User: The target is large ribosomal subunit protein uL24, from unclassified Candidatus Sumerlaeota.

Target sequence: MASRIRKGDLVYVASGDDKGVTGRVLTVLPREGKAIVEKVNMVTKHRRARGRGQVGGMVTQEAPIHLSKLALVDPKTSQPVRIRWEIRPDGTKARLSKKSGATI

Starting antibody Fv, numbered sequentially along each chain: VH: QVQLQESGGGLVNLGGSMTLSCVASGFSFENRLMSWVRQTPEKTLELVAAILYDESNKYYPDTLKGRVTISRDNAKKTLYLQMSSLNFEDTALYYCARLNMALMAFDYWGQGTTVTVSS VL: DIELTQSPPSLPVSLGDQVSISCRSSQSLLDDDGENYLHWYLQKPGQSPKLVIYKASNRASGVPDRFSGSGSGTDFTLKISRVAAEDLGLYFCSQSFNPPITFGSGTKLEIK

Modelled complex:
């Protein structure tokens, strides 16, 4: 079944603490219903020094965010986009913009 | 707190060029669509340019295309507007504004920098 | 471009009055998601614009409940139930339904 949100998609955060920010999906975590989005849902973690010459300390990284909080952005128009599905002759599903009909 | 501070305005001759800057603080500038909006002496508001967070898409009104360029430096949290071939209609107060993509509305505006075009 | 016509252009008031400001769009701003992409900004004297209402009827953060927005399609209204001194200034409607984002002509709310 084709996923609404895919790796590489341009998305915005529709709800929660990061509402209104945009970013690209770095990875999707299907079993958790979450994604990692570039520079979204940043958390601080303690990292121990590992090996000679490495410095431990505080790092920030993207924490997983629920897919339900994410919405698609059309990369051509930079505007929010809603999709519909079209079954293609080879059995795959295409994501099409509801407004323009273009493949997303 | 969210702050947007424009600079680079001033008096410029007809046909001249200038660059405006906007320094951001208090939010993740690198995640936001940013825009320039100007207010004419008649108090009319007009979108001048918009730029996606990674510069992959830029917008200009048809009347400004070819003489206005928006750019950003996310490391410096700075937005830029280059204008050339300035005419009297470009006299305005220029605002840096942040678009909230979930609202599709400008949720923060800077203080503005004034551009005055004279002969 | 979508044109927004505001009325009245100037609105003299007494503090405590209830007032309404109108915005009419040259085309419908109602999207197939059921939202109207019409927003209201207040520019107080000497200040930059601030968002008051987004998507026709939603108050922005920190906006008092004496502000309310209504309307759909082409006709929109901003109401202020008890005008306070801090509500005076220049009101703009704005649309983001279709590029470019455009602004209304403005309504100046001022003391009689």
């Amino acid at each position: 079944m084709a996923s609404r949100i895919r790796k590489g998609d341009l998305v915005y955060v529709a709800s929660g603490d990061d509402k209104g920010v945009t970013g690209r999906v770095l990875t999707v975590l299907p079993r958790e219903g979450k994604a990692i989005v570039e520079k979204v849902n940043m958390v601080t973690k303690h990292r121990r020094a590992r090996g000679r010459g490495q410095v431990g300390g505080m790092v920030t990284q993207e924490a997983p965010i629920h897919l339900s909080k994410l919405a698609l952005v059309d990369p051509k128009t930079s505007q929010p986009v809603r999709i519909r599905w079209e079954i293609r002759p080879d059995g795959t599903k295409a994501r099409l913009s509801k407004k323009s009909g273009a493949t997303i | 707190q969210v702050q947007l501070q424009e600079s680079g305005g001033g008096l410029v001759n007809l046909g001249g060029s200038m660059t405006l800057s906007c320094v951001a603080s208090g939010f993740s500038f690198e995640n936001r669509l940013m825009s320039w909006v100007r207010q004419t002496p008649e108090k009319t508001l007009e979108l001048v340019a918009a730029i996606l967070y990674d510069e992959s898409n830029k917008y200009y009104p048809d009347t400004l295309k070819g003489r206005v360029t928006i750019s950003r430096d996310n490391a410096k949290k700075t937005l830029y507007l280059q204008m050339s071939s300035l005419n009297f209609e470009d006299t305005a107060l220029y605002y840096c504004a942040r678009l909230n993509m979930a609202l599709m509305a400008f949720d923060y505006w800077g203080q503005g920098t004034t551009v005055t075009v004279s002969s | 471009d979508i044109e927004l016509t505001q009325s009245p252009p100037s609105l003299p008031v007494s503090l405590g009055d209830q007032v309404s400001i109108s915005c009419r769009s040259s085309q419908s701003l109602l999207d197939d998601d059921g939202e109207n992409y019409l927003h209201w900004y207040l520019q107080k004297p000497g200040q930059s614009p601030k968002l008051v209402i987004y998507k026709a009827s939603n108050r922005a953060s920190g906006v008092p409940d004496r502000f309310s927005g209504s309307g759909s399609g082409t006709d929109f209204t901003l109401k202020i139930s008890r005008v306070a001194a801090e509500d005076l200034g220049l009101y703009f409607c704005s649309q983001s339904f279709n590029p470019p984002i455009t602004f209304g002509s403005g309504t100046k709310l001022e003391i009689k």

Reply: All structures and binding changes here come from a computational model assessing predicted interfaces, not from measurement.

User: What does heavy Glu30→Gln/light Pro99→Asn do?

Reply: This design is predicted to boost binding and becomes the reference. In CDR-H1, Gln30 rests against target Lys39, which glutamate only grazes. In CDR-L3, Asn99 trades proline's contact with target Gln79 for a hydrogen bond to the backbone of target Thr77. Either replacement could supply the gain.

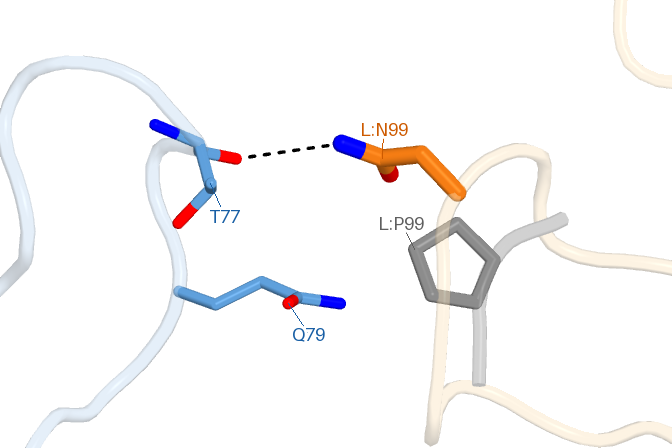
Light Pro99→Asn is shown beside target Thr77 and Gln79, with the old side chain gray, the new one orange and target residues blue. Here and below, any dashes link polar atoms that lie close in one sampled model; the text counts only contacts that most of the models share.

User: What about heavy Asn31→Arg/Tyr53→Met?

Reply: The pair is predicted to diminish binding sharply. In the reference, heavy Asn31 hydrogen-bonds to the target backbone at Thr22 and Lys39. Tyr53 in CDR-H2 covers target Leu10, Thr22 and Gly23 and bonds to Glu38 and the Arg24 backbone. Methionine lacks the ring and hydroxyl for that role, but this design cannot be placed reliably, and neither replacement can be singled out.

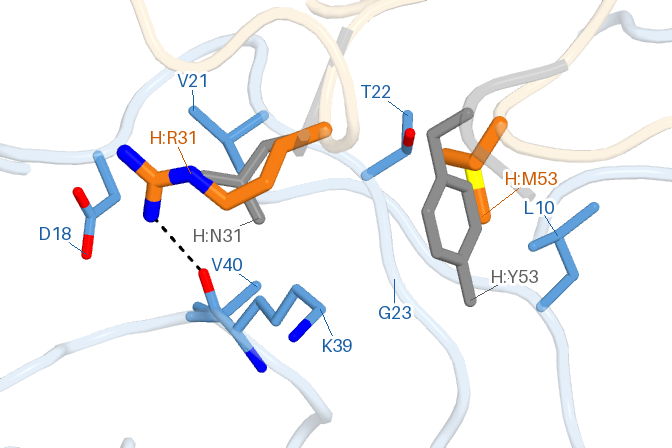
Heavy Asn31→Arg/Tyr53→Met appears with target residues including Leu10, Thr22 and Lys39.

User: And heavy Asp54→Pro, also in CDR-H2?

Reply: Predicted binding is essentially unchanged, so the reference stays. The salt bridge to target Arg24 disappears, along with some heavy Tyr53 contacts. Meanwhile, heavy Asn31 gains a bond to the target Thr22 backbone and light Asp32 meets target Lys98, which may compensate.

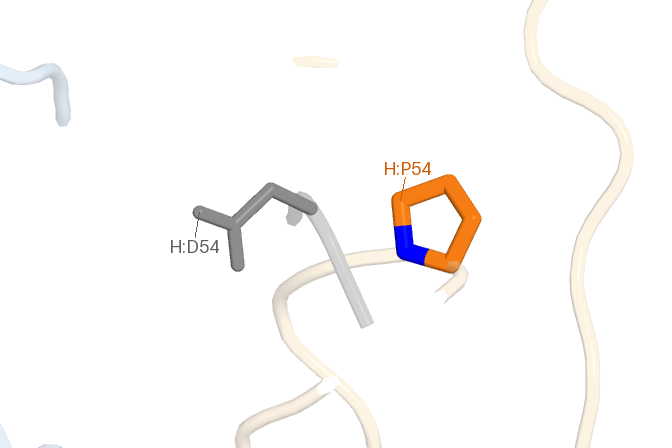
Heavy Asp54→Pro is shown with the old binder laid onto the new pose and no target residue close enough to draw.

User: How does heavy Arg32→Asn fare?

Reply: Binding is predicted to diminish greatly. This CDR-H1 arginine lies against target Val21, probably using the hydrocarbon stretch of its long side chain. Asparagine may be too short to do so, although its own placement is uncertain.

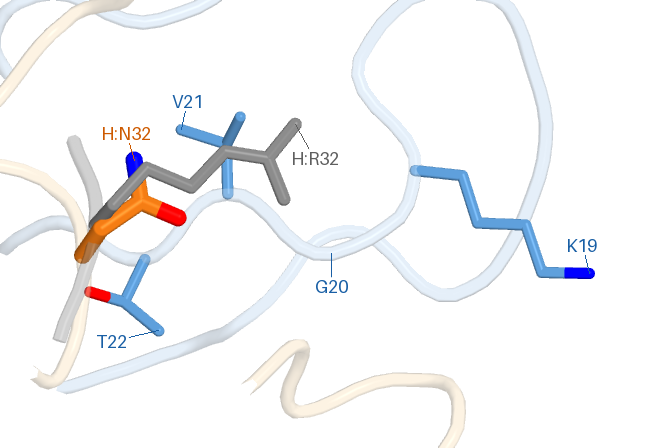
Heavy Arg32→Asn is drawn with target Lys19, Gly20, Val21 and Thr22.

User: What happens with heavy Leu52→Ala?

Reply: It is predicted to diminish binding severely. Leu52 in CDR-H2 makes a hydrophobic contact with Leu10 on a target strand. No dependable pose emerges for the alanine design, but a lone methyl group would plausibly leave that surface uncovered.

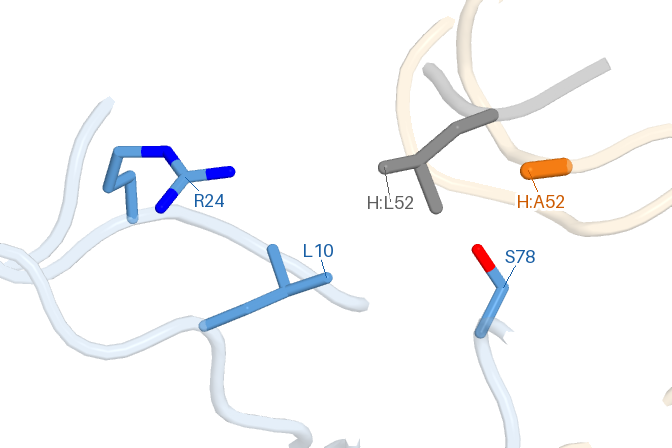
Heavy Leu52→Ala appears with target Leu10, Arg24 and Ser78.

User: And heavy Asn100→Trp, in CDR-H3?

Reply: This replacement is predicted to diminish binding by a wide margin. The asparagine only brushes target Lys19 and Gly20, but light contact need not mean spare room. A bulky indole could crowd the target or distort the loop; the modelled complex is too uncertain to say.

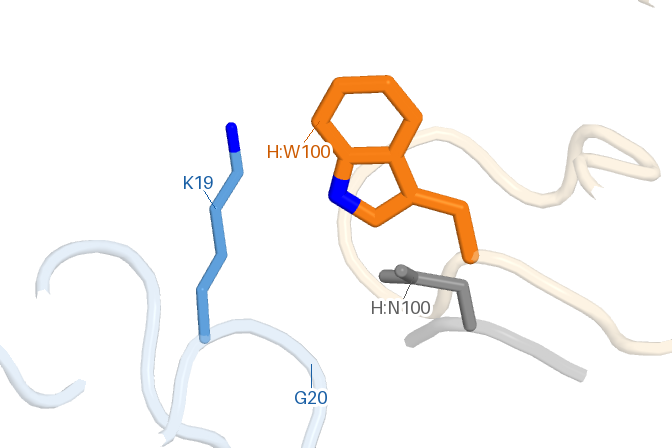
Heavy Asn100→Trp is shown near target Lys19 and Gly20.

User: What comes of light Asp31→Glu/Asn99→Gln?

Reply: Together they are predicted to diminish binding. In CDR-L1, the longer Glu31 forms a salt bridge with target Lys99, which aspartate scarcely reaches, and light Asp32 gains contact with target Lys98. However, light Gln99 loses the bond to the target Thr77 backbone and merely skims Gln79. That loss may outweigh the new charge pair.

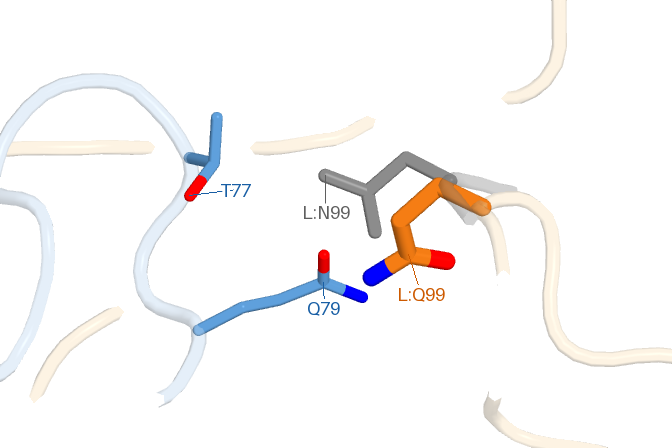
Light Asn99→Gln is drawn with target Thr77 and Gln79.

User: What does heavy Leu52→Gln do?

Reply: It is predicted to boost binding, and this design is the new reference. Glutamine keeps leucine's contact with target Leu10 and adds a hydrogen bond to Ser78, while heavy Tyr53 settles against target Arg24. Read alongside the alanine design, this suggests that the position needs enough length to reach Leu10 and benefits from a polar tip.

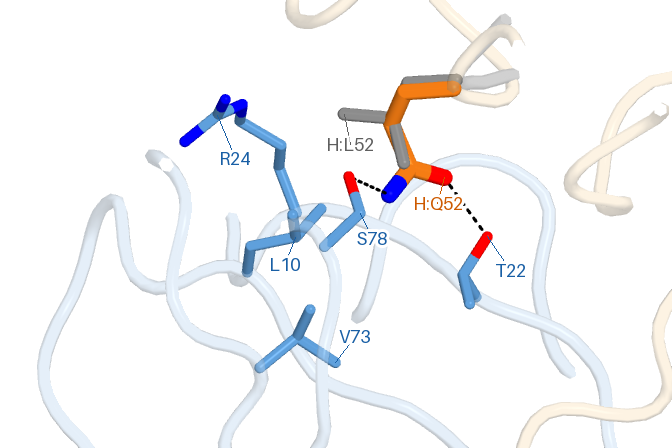
Heavy Leu52→Gln appears among target Leu10, Thr22, Arg24, Val73 and Ser78.

User: How about light Asn98→Leu/Asn99→Ser, in CDR-L3?

Reply: Binding is predicted to diminish steeply. Leucine cannot make light Asn98's hydrogen bond to target Lys99, and serine loses light Asn99's bond to the target Thr77 backbone. Light Phe97 also stops leaning on target Lys99, and the backbone bond between heavy Met101 and target Gly20 disappears. The amides may help seat the wider interface, though their separate shares are unclear.

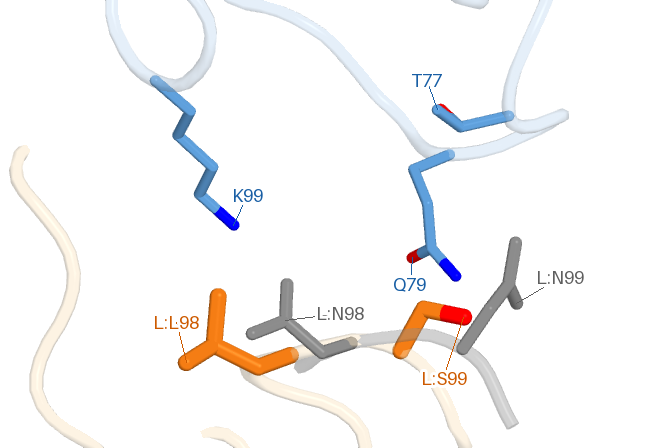
Light Asn98→Leu/Asn99→Ser is shown with target Thr77, Gln79 and Lys99.

User: And heavy Arg32→Pro?

Reply: Proline here is predicted to diminish binding drastically. In the current reference, the arginine touches target Val21 and hydrogen-bonds to the Gly20 backbone. The new design has no trustworthy pose, but proline, like asparagine, lacks arginine's reach and charge, which could explain both results.

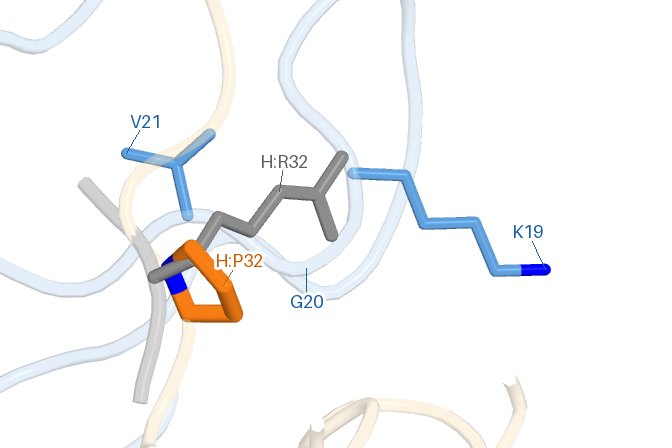
Heavy Arg32→Pro is drawn beside target Lys19, Gly20 and Val21.

User: What is the effect of heavy Ala102→Ser?

Reply: It is predicted to diminish binding. At this CDR-H3 position, both residues sit against target Tyr12 and Lys19, so the contacts do not explain the difference. Possibly the hydroxyl sheds water without finding a bonding partner.

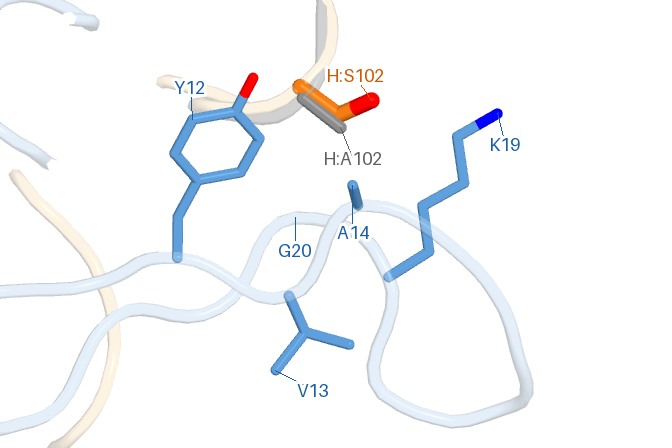
Heavy Ala102→Ser appears with target residues including Tyr12, Ala14 and Lys19.

User: What about light Asn99→Tyr?

Reply: This design is predicted to diminish binding strongly. Tyrosine keeps contact with target Gln79 but gives up the bond to the Thr77 backbone. Heavy Met101 gains contact with target Gln79 while losing its backbone bond to Gly20. As a lone replacement, this suggests that asparagine's compact amide fits better than a large ring.

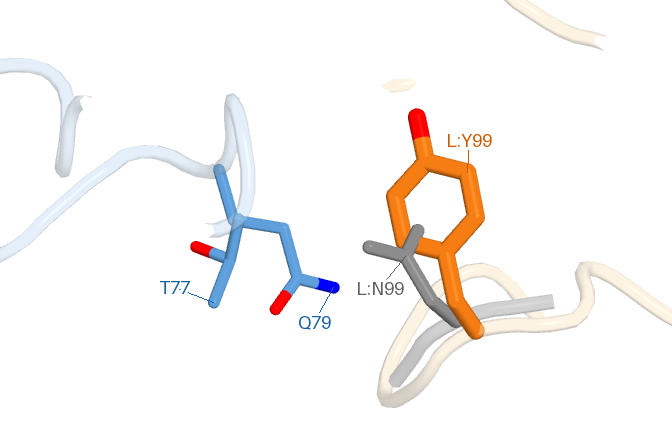
Light Asn99→Tyr is shown beside target Thr77 and Gln79.

User: And heavy Asn31→Gly/light Asn99→Tyr?

Reply: The combination is predicted to diminish binding greatly. Heavy Gly31 retains the backbone pairing with target Thr22, but loses asparagine's contact with Val21 and its bond to the Lys39 backbone. The bonds to target Thr77 and Gly20 vanish again. Because light Tyr99 alone brings a large predicted loss, glycine's own cost is unknown.

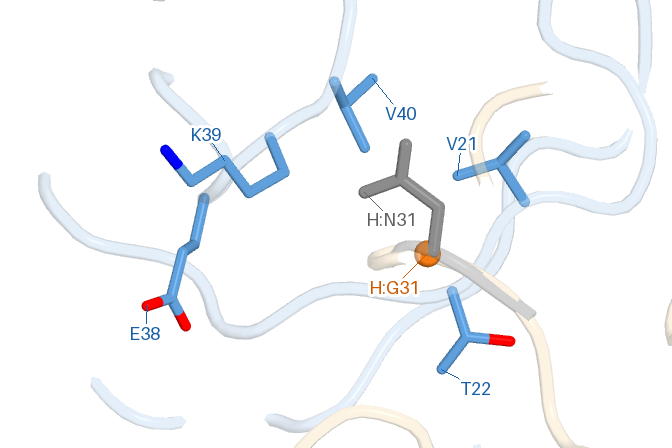
Heavy Asn31→Gly is drawn with target residues including Val21, Thr22 and Lys39.

User: How does light Phe97→Val fare?

Reply: Predicted binding holds about level, and the reference is kept. Valine preserves this CDR-L3 position's backbone hydrogen bond to target Lys99, but loses the packing against that lysine and the bond to target Gln79. The aromatic ring therefore seems dispensable.

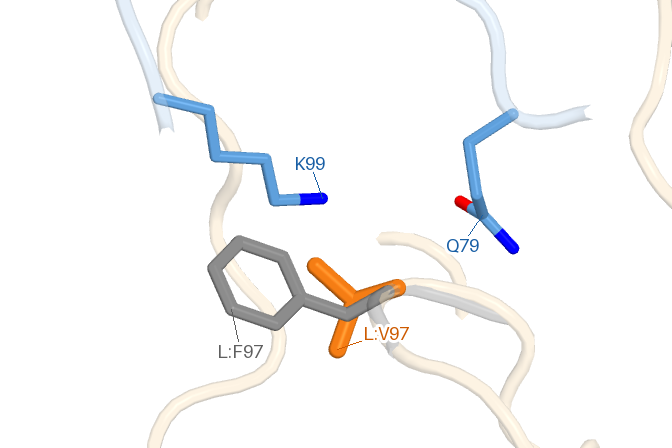
Light Phe97→Val appears with target Gln79 and Lys99.

User: What happens with heavy Tyr53→Ala/Asn57→Glu, in CDR-H2?

Reply: Binding is predicted to diminish. Alanine gives up tyrosine's broad coverage and hydrogen bonds, leaving only a faint touch on target Thr22. Heavy Glu57 rests against target Lys76 without asparagine's bonds to that residue's backbone and to Ser78. Heavy Asn31 also loses its bond to the target Lys39 backbone. Removing the ring is a plausible cause, but the replacements are not separated.

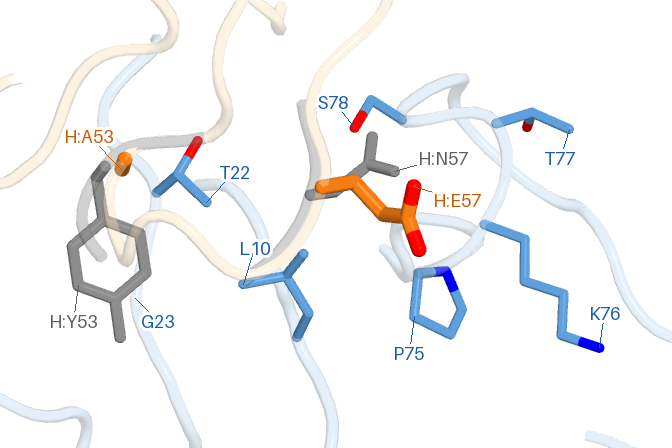
Heavy Tyr53→Ala/Asn57→Glu is shown with target residues including Leu10, Thr22, Lys76 and Ser78.

User: And light Ser96→Glu?

Reply: It is predicted to diminish binding severely. This CDR-L3 serine bonds to target Gln79 through its backbone. A longer, charged side chain might disturb the loop shape behind that bond, though the design's binding arrangement remains unresolved.

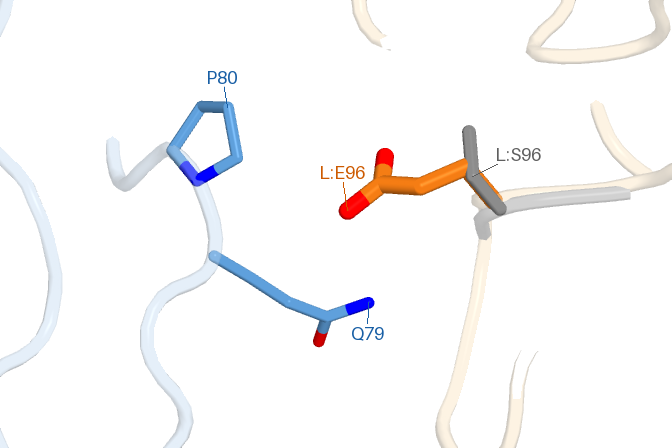
Light Ser96→Glu is laid onto the earlier design's pose, beside target Gln79 and Pro80.

User: What does heavy Asn57→Phe do?

Reply: This replacement is predicted to boost binding and is carried into the reference. Asparagine's hydrogen bonds to target Ser78 and the Lys76 backbone give way to a ring lying along Lys76, Thr77 and Ser78. Heavy Gln52 also gains contact with target Thr22, and heavy Met104 with target Gln79. Broad coverage of this loop appears to be worth more than the polar bonds it displaces.

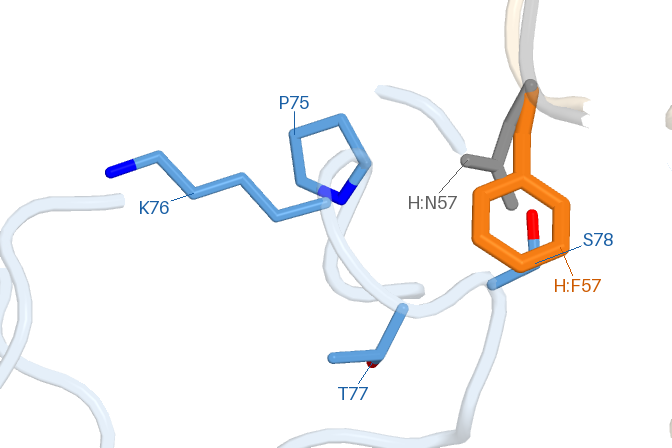
Heavy Asn57→Phe is drawn with target Pro75, Lys76, Thr77 and Ser78.

User: Which design is best overall?

Reply: The design with heavy Glu30→Gln/Leu52→Gln/Asn57→Phe and light Pro99→Asn. These replacements together are predicted to boost binding greatly over the start, with a confidently modelled interface.

Final sequence: VH: QVQLQESGGGLVNLGGSMTLSCVASGFSFQNRLMSWVRQTPEKTLELVAAIQYDESFKYYPDTLKGRVTISRDNAKKTLYLQMSSLNFEDTALYYCARLNMALMAFDYWGQGTTVTVSS VL: DIELTQSPPSLPVSLGDQVSISCRSSQSLLDDDGENYLHWYLQKPGQSPKLVIYKASNRASGVPDRFSGSGSGTDFTLKISRVAAEDLGLYFCSQSFNNPITFGSGTKLEIK

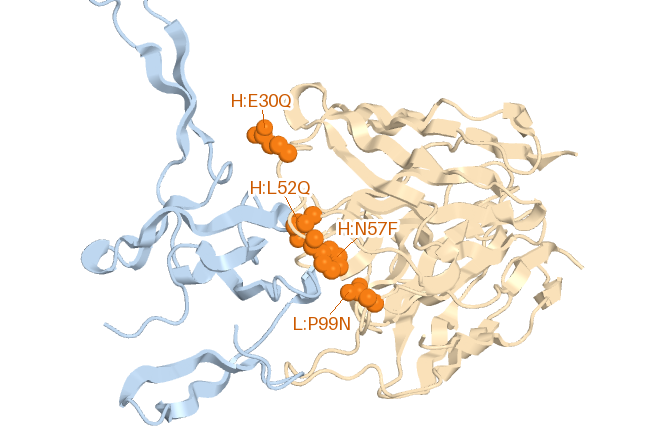
The whole final complex shows the target in pale blue, the binder in pale orange and the side chains that differ from the start as orange spheres.

User: What does this target want from a binder?

Reply: Around the target's strands, the predictions favor a long arginine at heavy 32 against Val21, and glutamine at heavy 52 spanning Leu10 and Ser78. They also support keeping heavy Asn31 and Tyr53, which combine packing with hydrogen bonds, though that evidence comes from paired replacements. In CDR-H3, small, nonpolar Ala102 suits target Tyr12 and Lys19, while Met101 and Met104 supply contacts whose importance is untested.

Along target Lys76 to Gln79, the predictions favor an aromatic ring at heavy 57 and asparagine at light 99, bonding to the target Thr77 backbone. Heavy 54 tolerates proline and light 97 tolerates valine, without gain.

They disfavor shortening heavy 32 or 52, a bulky ring at heavy 100 or light 99, a hydroxyl at heavy 102 and glutamate at light 96. Close fit and well-placed hydrogen bonds appear to guide predicted binding here better than salt bridges do.